Designing a nanobody against a Micrococcales HTH domain

The target is a helix-turn-helix (HTH) domain-containing protein from Micrococcales, and the sequence here may be just one domain of it. The site is a stretch of helices and loops where acidic side chains mix with small polar and hydrophobic ones.

Target sequence: MPKGLIEETLTAISGVVRDADSAVSATEVATTLELSRVTVRRYLEHLVKTKQAVKQPRYGTPGRPEYEYRWV

Starting nanobody sequence: QVQLQESGGGLEQAGDSLRLSCAASGLPVISYPSGWFRQAPGKEREFVAYIVGITGSTYYTNSVKGRFTISRDNAKNTVYLQMNSLKPEDTAVYYCARALLARGLLREEGYNYWGQGTQVTVSS

A model of the two together, with the target as the first chain:
């Protein structure tokens, strides 16, 4: 378990990404779990670093560009 | 496979209390919003309450606020609805539900998985 991460929170965030029908943004995960987007991004980036998820730009949505995450 | 099962329904007198349970397999409650809905005879299914598993944050429809409490046990993957000060107007089939993402948690269309329902009947 990397420093600064809580196992319970990692379990929750991993579940959302793993069970989603399509790739999810940090905003969608944060809204679902009522956690801050900054917190959620830390966990999502950890999942990418450990090869449990992949990160890709999300296209075709209005507003600011954001990344989406998909479980491997 | 995801399965939700309600239990604890029954016949009560007005003013009594009843606790409903919703046990789930396949979807850990910590990762997902969980809700209770109810459907009285001849009416549409209506929102009662939801809880966010990791934070424990809750929301209630106005008619049950102060009387009903939604809670969860993350280790048992179970959601509860404690119903105090029951009224005949609470008579309905109660359904638990789980949402994959928070996309309208006050509406039944925001939830992806549903239990079979448990009957609660409150007589005056």
């Amino acid at each position: 378990m990397p420093k600064g991460l809580i196992e319970e929170t990692l379990t929750a965030i991993s579940g959302v990404v793993r069970d989603a029908d399509s790739a999810v943004s940090a905003t969608e995960v944060a809204t679902t779990l009522e956690l801050s987007r900054v917190t959620v991004r830390r966990y999502l980036e950890h999942l990418v670093k450990t090869k449990q998820a992949v990160k890709q730009p999300r296209y075709g949505t209005p507003g600011r560009p954001e990344y989406e995450y998909r479980w491997v | 496979q995801v399965q939700l099962q309600e239990s604890g329904g029954g016949l009560e007198q007005a003013g009594d209390s009843l606790r409903l349970s919703c046990a789930a397999s396949g979807l850990p409650v910590i990762s997902y919003p969980s809700g209770w809905f109810r459907q009285a005879p001849g009416k549409e299914r209506e929102f009662v309450a939801y809880i966010v598993g990791i934070t424990g944050s809750t929301y209630y429809t106005n008619s049950v606020k102060g009387r009903f409490t939604i809670s969860r046990d993350n280790a048992k993957n179970t959601v509860y609805l404690q119903m105090n000060s029951l009224k005949p107007e609470d008579t309905a089939v109660y359904y638990c539900a789980r949402a994959l993402l928070a996309r309208g948690l006050l509406r039944e269309e925001g939830y992806n998985y549903w239990g079979q329902g448990t009957q609660v009947t409150v007589s005056s």

All structures and outcomes here are computed predictions, and none comes from an experiment. Residues are numbered sequentially along each chain, with no antibody numbering scheme. Each round places mutations in the parent, the best nanobody so far, which engages the target through its loops CDR1, CDR2 and CDR3.

Round 1. Q: With alanine in place of Ile54, does the nanobody retain less predicted affinity than the parent? A: Yes, far less. In CDR2, Ile54 rests against target Glu8, Ala12 and Leu33, whereas the alanine variant cannot be placed reliably on the target. A lone methyl group is probably too small to cover this patch. The parent stays.

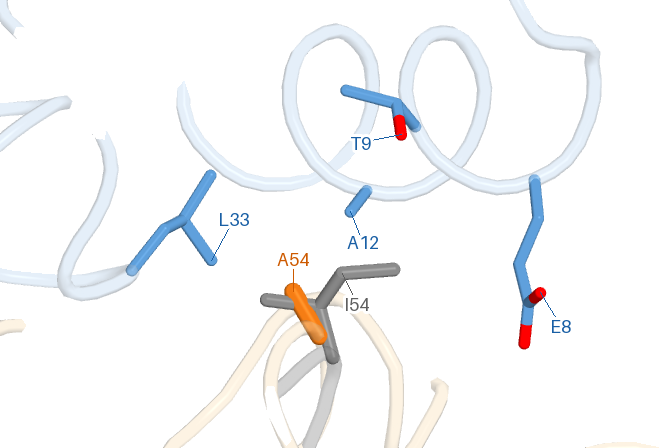
Alanine in place of Ile54 near target Glu8, Thr9, Ala12 and Leu33, with the old side chain gray, the new one orange and target residues blue. In every panel, a dashed line is a polar contact in that particular model; the text goes by what most predictions agree on, which may be fewer bonds.

Round 2. Q: If you try methionine in place of Tyr50 and leucine in place of Ala102, what do you expect for binding? A: A large predicted decline. Tyr50 in CDR2 only grazes target Glu34, but Ala102 in CDR3 nestles against target Thr31 and Thr32, hydrogen-bonding to the latter through its backbone. The variant has no dependable binding mode. Leucine may crowd that spot, though either mutation could be responsible, and both are dropped.

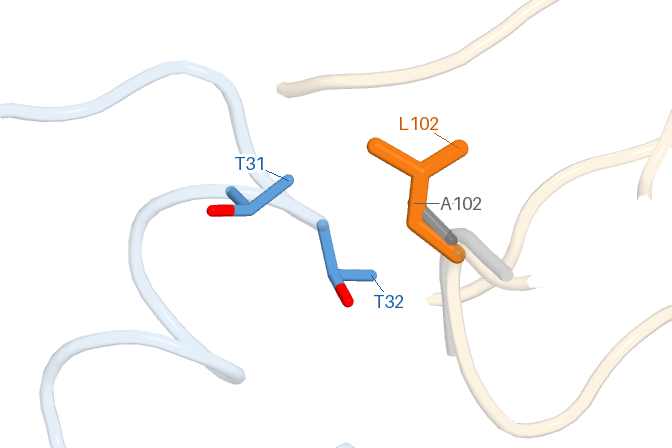
Leucine in place of Ala102, beside target Thr31 and Thr32.

Round 3. Q: Should serine in place of Pro33, with tyrosine in place of Ser57, be avoided? A: Yes, predicted binding drops sharply. Pro33 in CDR1 leans on target Thr32, and Ser57 in CDR2 hydrogen-bonds to target Glu34. The variant's position on the target becomes uncertain. Losing proline's rigidity or moving the hydroxyl out onto a bulky ring could each explain this. Neither mutation is kept.

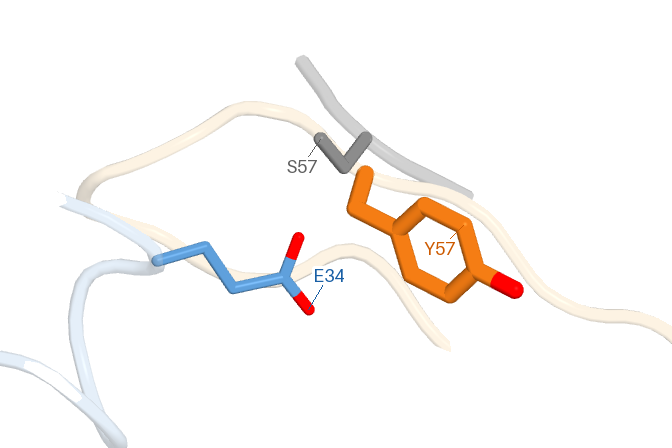
Tyrosine in place of Ser57 near target Glu34, with the variant laid onto the parent's pose.

Round 4. Q: Proline in place of Ile30 and isoleucine in place of Leu101: good idea or bad idea? A: Bad idea; modelled binding drops. Ile30 in CDR1 touches target Glu8 and Ala12, while proline makes no lasting contact. In CDR3, Ile101 keeps leucine's contact with target Val24 and adds Glu28 and Val29. The nanobody shifts, gaining hydrogen bonds from Thr55 to target Glu34 and from Arg103 to target Ser22, but its Ser31 leaves target Ala12 and Gly15. The gains apparently fall short, and the parent stands.

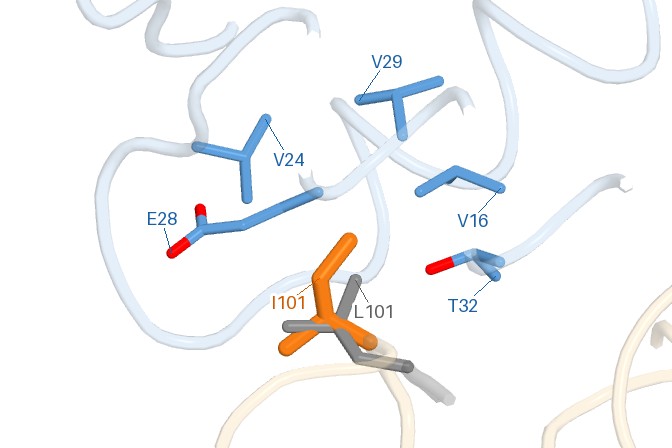
Isoleucine in place of Leu101, among target Val16, Val24, Glu28, Val29 and Thr32.

Round 5. Q: Could leucine in place of Tyr32 boost predicted affinity? A: No, it likely reduces it greatly. Tyr32 in CDR1 lies against target Asp19 and hydrogen-bonds to it and to the backbone of target Gly15. Leucine's side chain cannot form such bonds, which may be why no convincing complex emerges. Tyrosine stays.

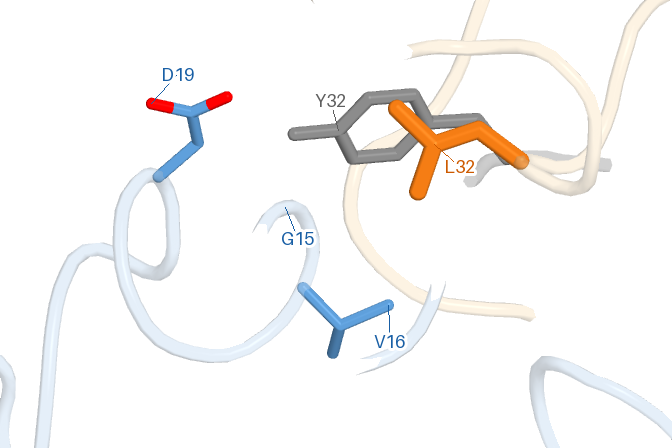
Leucine in place of Tyr32, near target Gly15, Val16 and Asp19.

Round 6. Q: Does proline in place of Tyr32 hurt modelled binding? A: Yes, badly. The model again fails to settle on a complex. Proline offers no hydrogen-bond donor for target Gly15 or Asp19, and its constrained backbone, right beside the nanobody's Pro33, may also distort CDR1. The parent is unchanged.

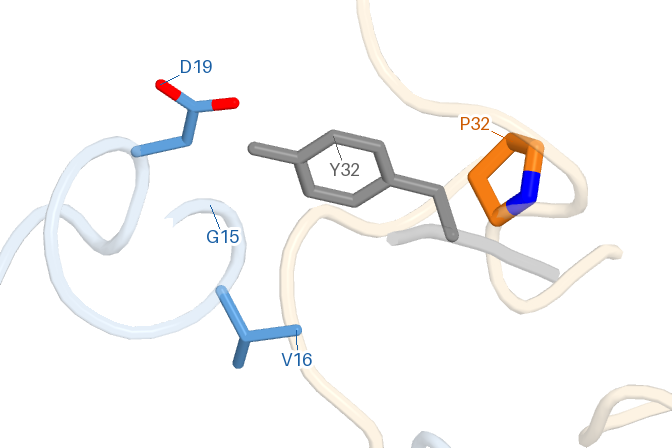
Proline in place of Tyr32, near target Gly15, Val16 and Asp19.

Round 7. Q: With serine in place of Ile30 and arginine in place of Thr55, does the nanobody retain less predicted affinity? A: No, it holds more. Ser30 gives up isoleucine's contacts with target Glu8 and Ala12, and neighbouring Ser31 loses target Ala12 and Gly15. In CDR2, threonine's packing against target Glu34 gives way to a hydrogen bond from the backbone of Arg55. The nanobody's Tyr32 also reaches target Val16, and Ile54 forms a backbone-to-backbone hydrogen bond with target Leu33. Better backbone pairing may explain the gain, but neither mutation can take sole credit. Both enter the new parent.

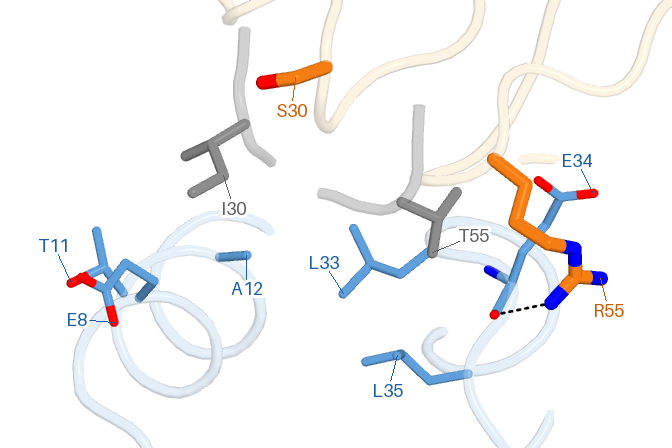
Arginine in place of Thr55 and serine in place of Ile30, with target Glu8, Thr11, Ala12, Leu33, Glu34 and Leu35.

Round 8. Q: If you try valine in place of Gly56, what do you anticipate for binding? A: A steep predicted decline. Gly56 in CDR2 only brushes target Glu34, yet the valine variant finds no reliable placement. So faint a contact hardly explains the loss; the loop may need a backbone shape that glycine adopts more easily. Glycine remains.

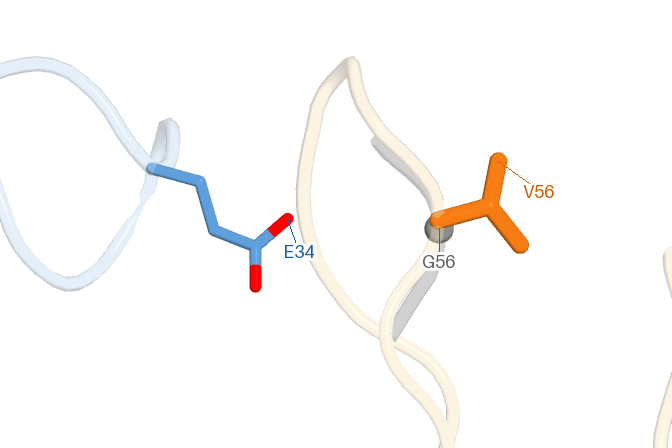
Valine in place of Gly56, near target Glu34.

Round 9. Q: Should tryptophan in place of Ser57 be avoided? A: Yes, computed binding falls a long way. Serine's small hydroxyl suits the carboxylate of target Glu34, and with tryptophan the complex is no longer well defined. A large ring probably cannot make that bond in the same space, which would also fit the tyrosine of round 3. The parent keeps serine.

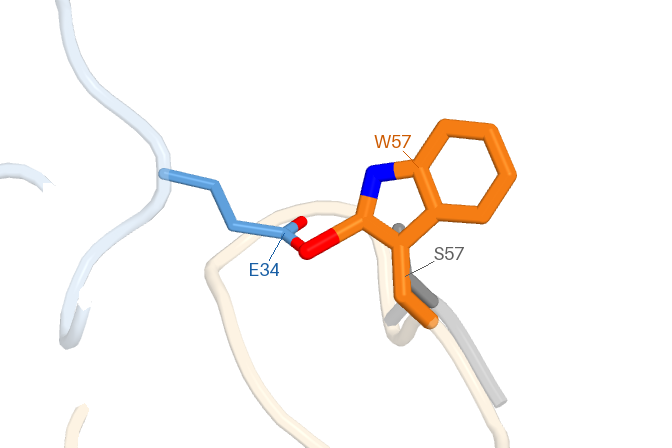
Tryptophan in place of Ser57, near target Glu34.

Round 10. Q: Glutamate in place of Tyr32 and phenylalanine in place of Leu100: good idea or bad idea? A: Bad idea; predicted affinity falls. In CDR3, Phe100 extends leucine's contact with target Asp19 to Ala20 and Asp21. Glu32, however, holds none of tyrosine's contacts with target Gly15, Val16 and Asp19. Repulsion between glutamate and that aspartate is plausible, though phenylalanine's own effect is unknown. Both are discarded.

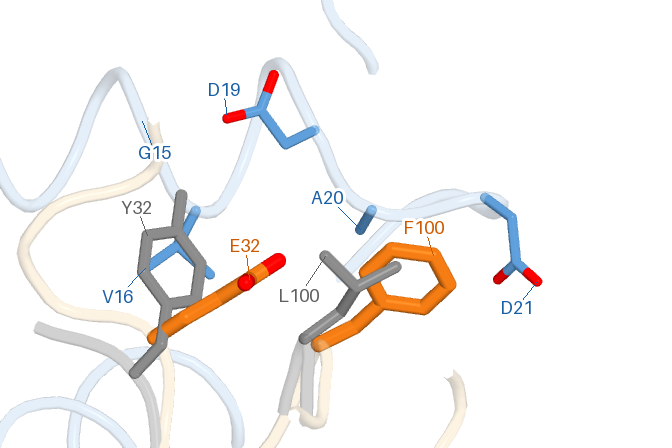
Phenylalanine in place of Leu100 and glutamate in place of Tyr32, with target Gly15, Val16, Asp19, Ala20 and Asp21.

Round 11. Q: Could threonine in place of Leu27 raise predicted affinity? A: No, it likely lowers it a great deal. Leu27 in CDR1 makes only glancing contact with target Asp19, and threonine makes none that persists. The nanobody's Tyr32 also loses its hydrogen bond to the backbone of target Val16. These changes seem small for such a drop, so leucine may help support the loop. It stays.

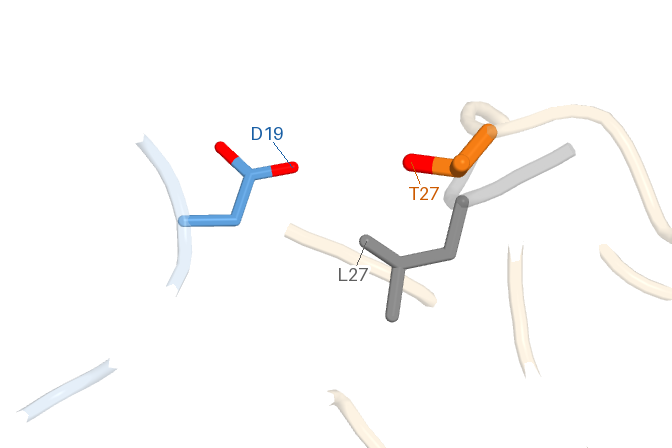
Threonine in place of Leu27, near target Asp19.

Round 12. Q: Does serine in place of Gly56, with glutamine in place of Ala102, hurt modelled binding? A: Yes, severely. The variant has no trustworthy pose, leaving neither glycine's light touch on target Glu34 nor alanine's fit against target Thr31 and Thr32 assured. As in rounds 2 and 8, a small residue grows, so crowding or strain is plausible at either position. The parent stands.

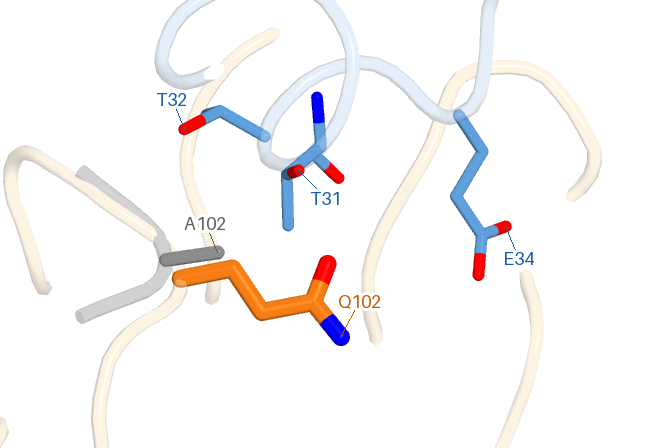
Glutamine in place of Ala102, with target Thr31, Thr32 and Glu34.

Round 13. Q: With methionine in place of Pro33 and valine in place of Gly56, is less predicted affinity retained? A: Yes, much less. Proline's compact ring meets target Thr32 and glycine skims target Glu34, but the variant cannot be docked with any certainty. Valine alone causes a large loss in round 8, so this tells you little about methionine. Neither carries forward.

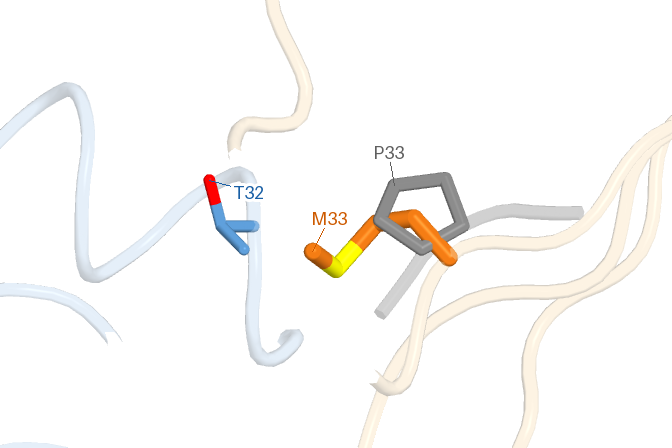
Methionine in place of Pro33, near target Thr32.

Round 14. Q: If you try leucine in place of Ile54, what do you expect for binding? A: A predicted improvement. In this parent, Ile54 pairs its backbone with that of target Leu33 and lies against target Leu35. Leucine keeps both interactions and adds packing against Leu33. It branches farther from the backbone, which may fit these hydrophobic neighbours better. This variant becomes the parent.

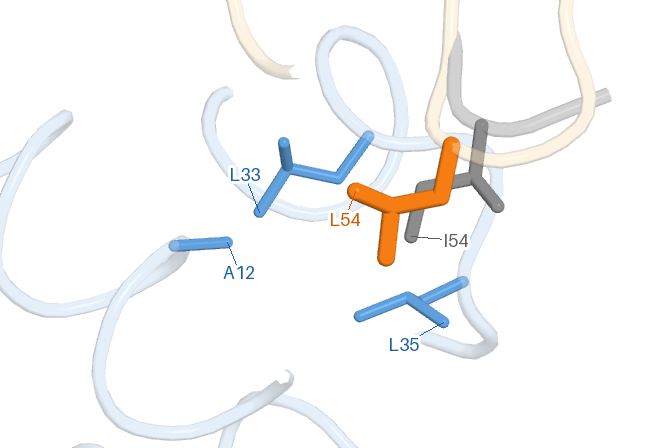
Leucine in place of Ile54, with target Ala12, Leu33 and Leu35.

Round 15. Q: Should arginine in place of Val52, with threonine in place of Arg55, be avoided? A: Yes, predicted binding drops heavily. Val52 in CDR2 sits just within reach of target Thr31, Thr32 and Glu34, and Arg55 now hydrogen-bonds to the backbone of Glu34. No credible complex is found for the variant. Threonine is compatible with a complex in the starting design, so the bulk of Arg52 is the likelier, though unproven, cause. The parent stays.

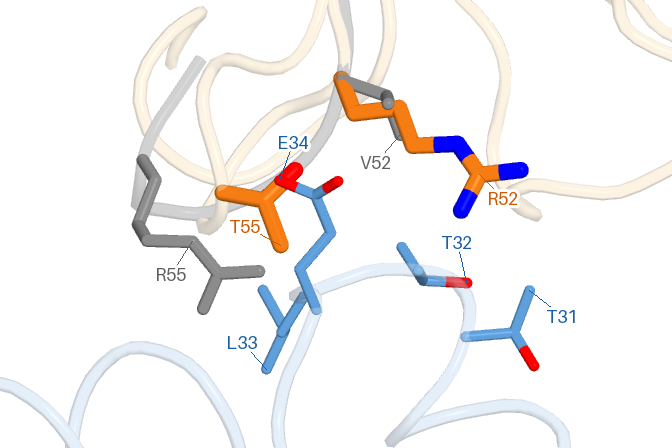
Arginine in place of Val52 and threonine in place of Arg55, laid onto the parent's pose, with target Thr31, Thr32, Leu33 and Glu34.

Round 16. Q: Arginine in place of Val52 and proline in place of Arg103: good idea or bad idea? A: Bad idea; computed binding falls steeply, and the pose is unresolved. Proline cannot make the salt bridge that Arg103 in CDR3 forms with target Glu28. Arg52 may also crowd valine's spot near target Thr31, Thr32 and Glu34. The two effects cannot be separated, and both mutations are dropped.

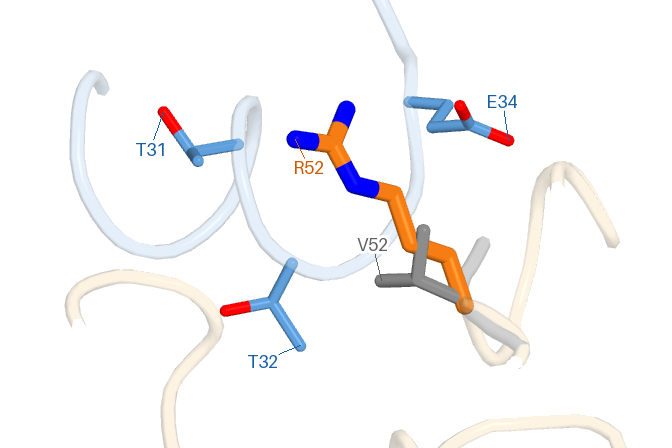
Arginine in place of Val52, laid onto the parent's pose, with target Thr31, Thr32 and Glu34.

Round 17. Q: Could histidine in place of Tyr32 boost predicted affinity? A: Yes, it likely does. Histidine gives up tyrosine's contacts with target Gly15 and Val16 but still lies against target Asp19 and hydrogen-bonds to it. The nanobody's Ser31 regains target Ala12, and Leu54 trades packing on target Leu33 for Glu8 and Thr9. The smaller ring may let both loops settle closer to that helix. His32 joins the parent.

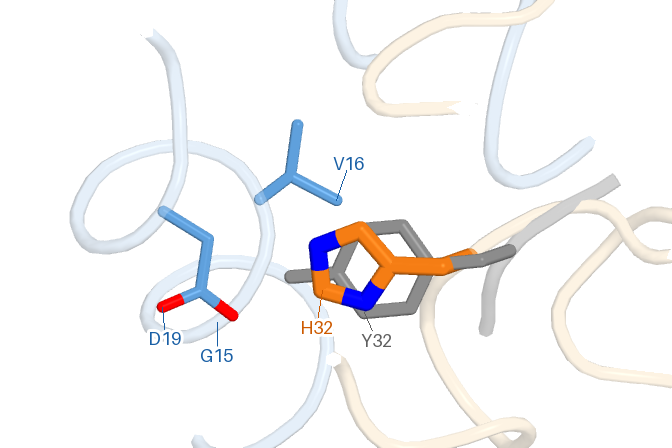
Histidine in place of Tyr32, near target Gly15, Val16 and Asp19.

Round 18. Q: Does serine in place of His32 hurt modelled binding? A: Yes, it does. Serine can donate a hydrogen bond but seems too short to hold target Asp19 as histidine does. The nanobody's Pro28 and Val29 pick up target Asp19 and Gly15, respectively, while Leu27 loses target Asp19, Ser31 loses target Ala12 and Leu54 loses target Glu8. Histidine stays.

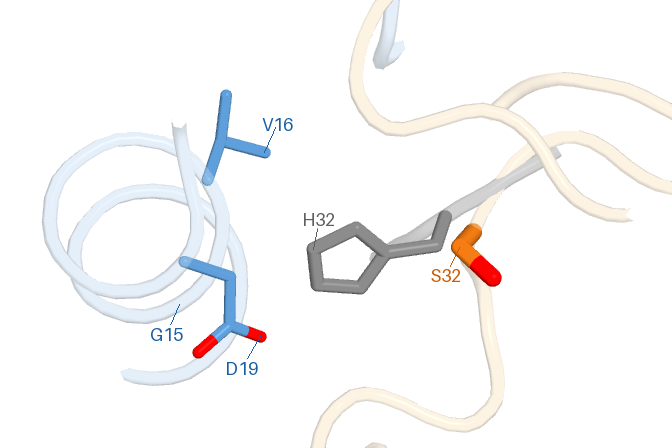
Serine in place of His32, near target Gly15, Val16 and Asp19.

Round 19. Q: With valine in place of Leu54, does the nanobody retain less predicted affinity? A: No, it retains about the same. Valine keeps the backbone bond to target Leu33 and the contact with Leu35, and touches Leu33 instead of Glu8 and Thr9. The nanobody's Gly53 loses its backbone bond to target Thr32, while Ser31 gains a hydrogen bond to the backbone of target Ala12 and contact with Gly15. These trades appear to cancel, and the parent keeps leucine.

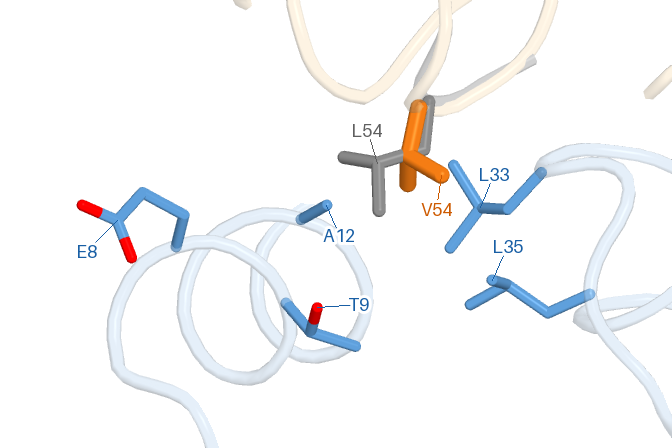
Valine in place of Leu54, with target Glu8, Thr9, Ala12, Leu33 and Leu35.

The best design overall comes from round 17 and carries Ser30, His32, Leu54 and Arg55. It is predicted to bind far better than the starting nanobody, through a confidently modelled interface.

Final nanobody sequence: QVQLQESGGGLEQAGDSLRLSCAASGLPVSSHPSGWFRQAPGKEREFVAYIVGLRGSTYYTNSVKGRFTISRDNAKNTVYLQMNSLKPEDTAVYYCARALLARGLLREEGYNYWGQGTQVTVSS

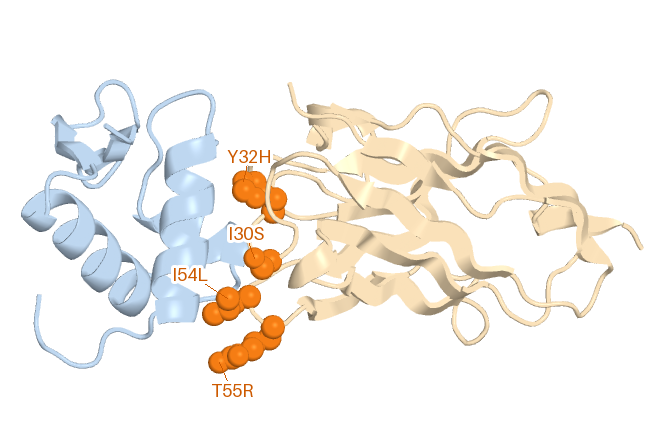
The whole final complex, with the target pale blue, the nanobody pale orange and the side chains that differ from the start as orange spheres.

What does this target want from a binder? At nanobody position 32, the predictions favor a ring that can donate a hydrogen bond to target Asp19, with histidine ahead of tyrosine. At position 54 they favor a branched hydrophobic side chain, leucine or valine, against target Leu35, with its backbone paired to target Leu33. Small Ser57 serves target Glu34.

The rest of the modelled interface is worth preserving, though its residues are mostly tested in pairs or not at all. Pro33, Gly53 and Ala102 gather around target Thr32, Arg103 balances the charge of target Glu28, Leu100 meets target Asp19 and Asp21, Leu101 meets target Val24, and Ser31 meets target Ala12. Ser30 and Arg55 are favored only as a pair.

The predictions argue against leucine, proline or serine at position 32, alanine at 54, threonine at 27, valine at 56 and tryptophan at 57. With less certainty, they also disfavor an acid at 32 and added bulk at 52 or 102. Even residues that scarcely meet the target, such as the nanobody's Gly56, can matter greatly to predicted binding.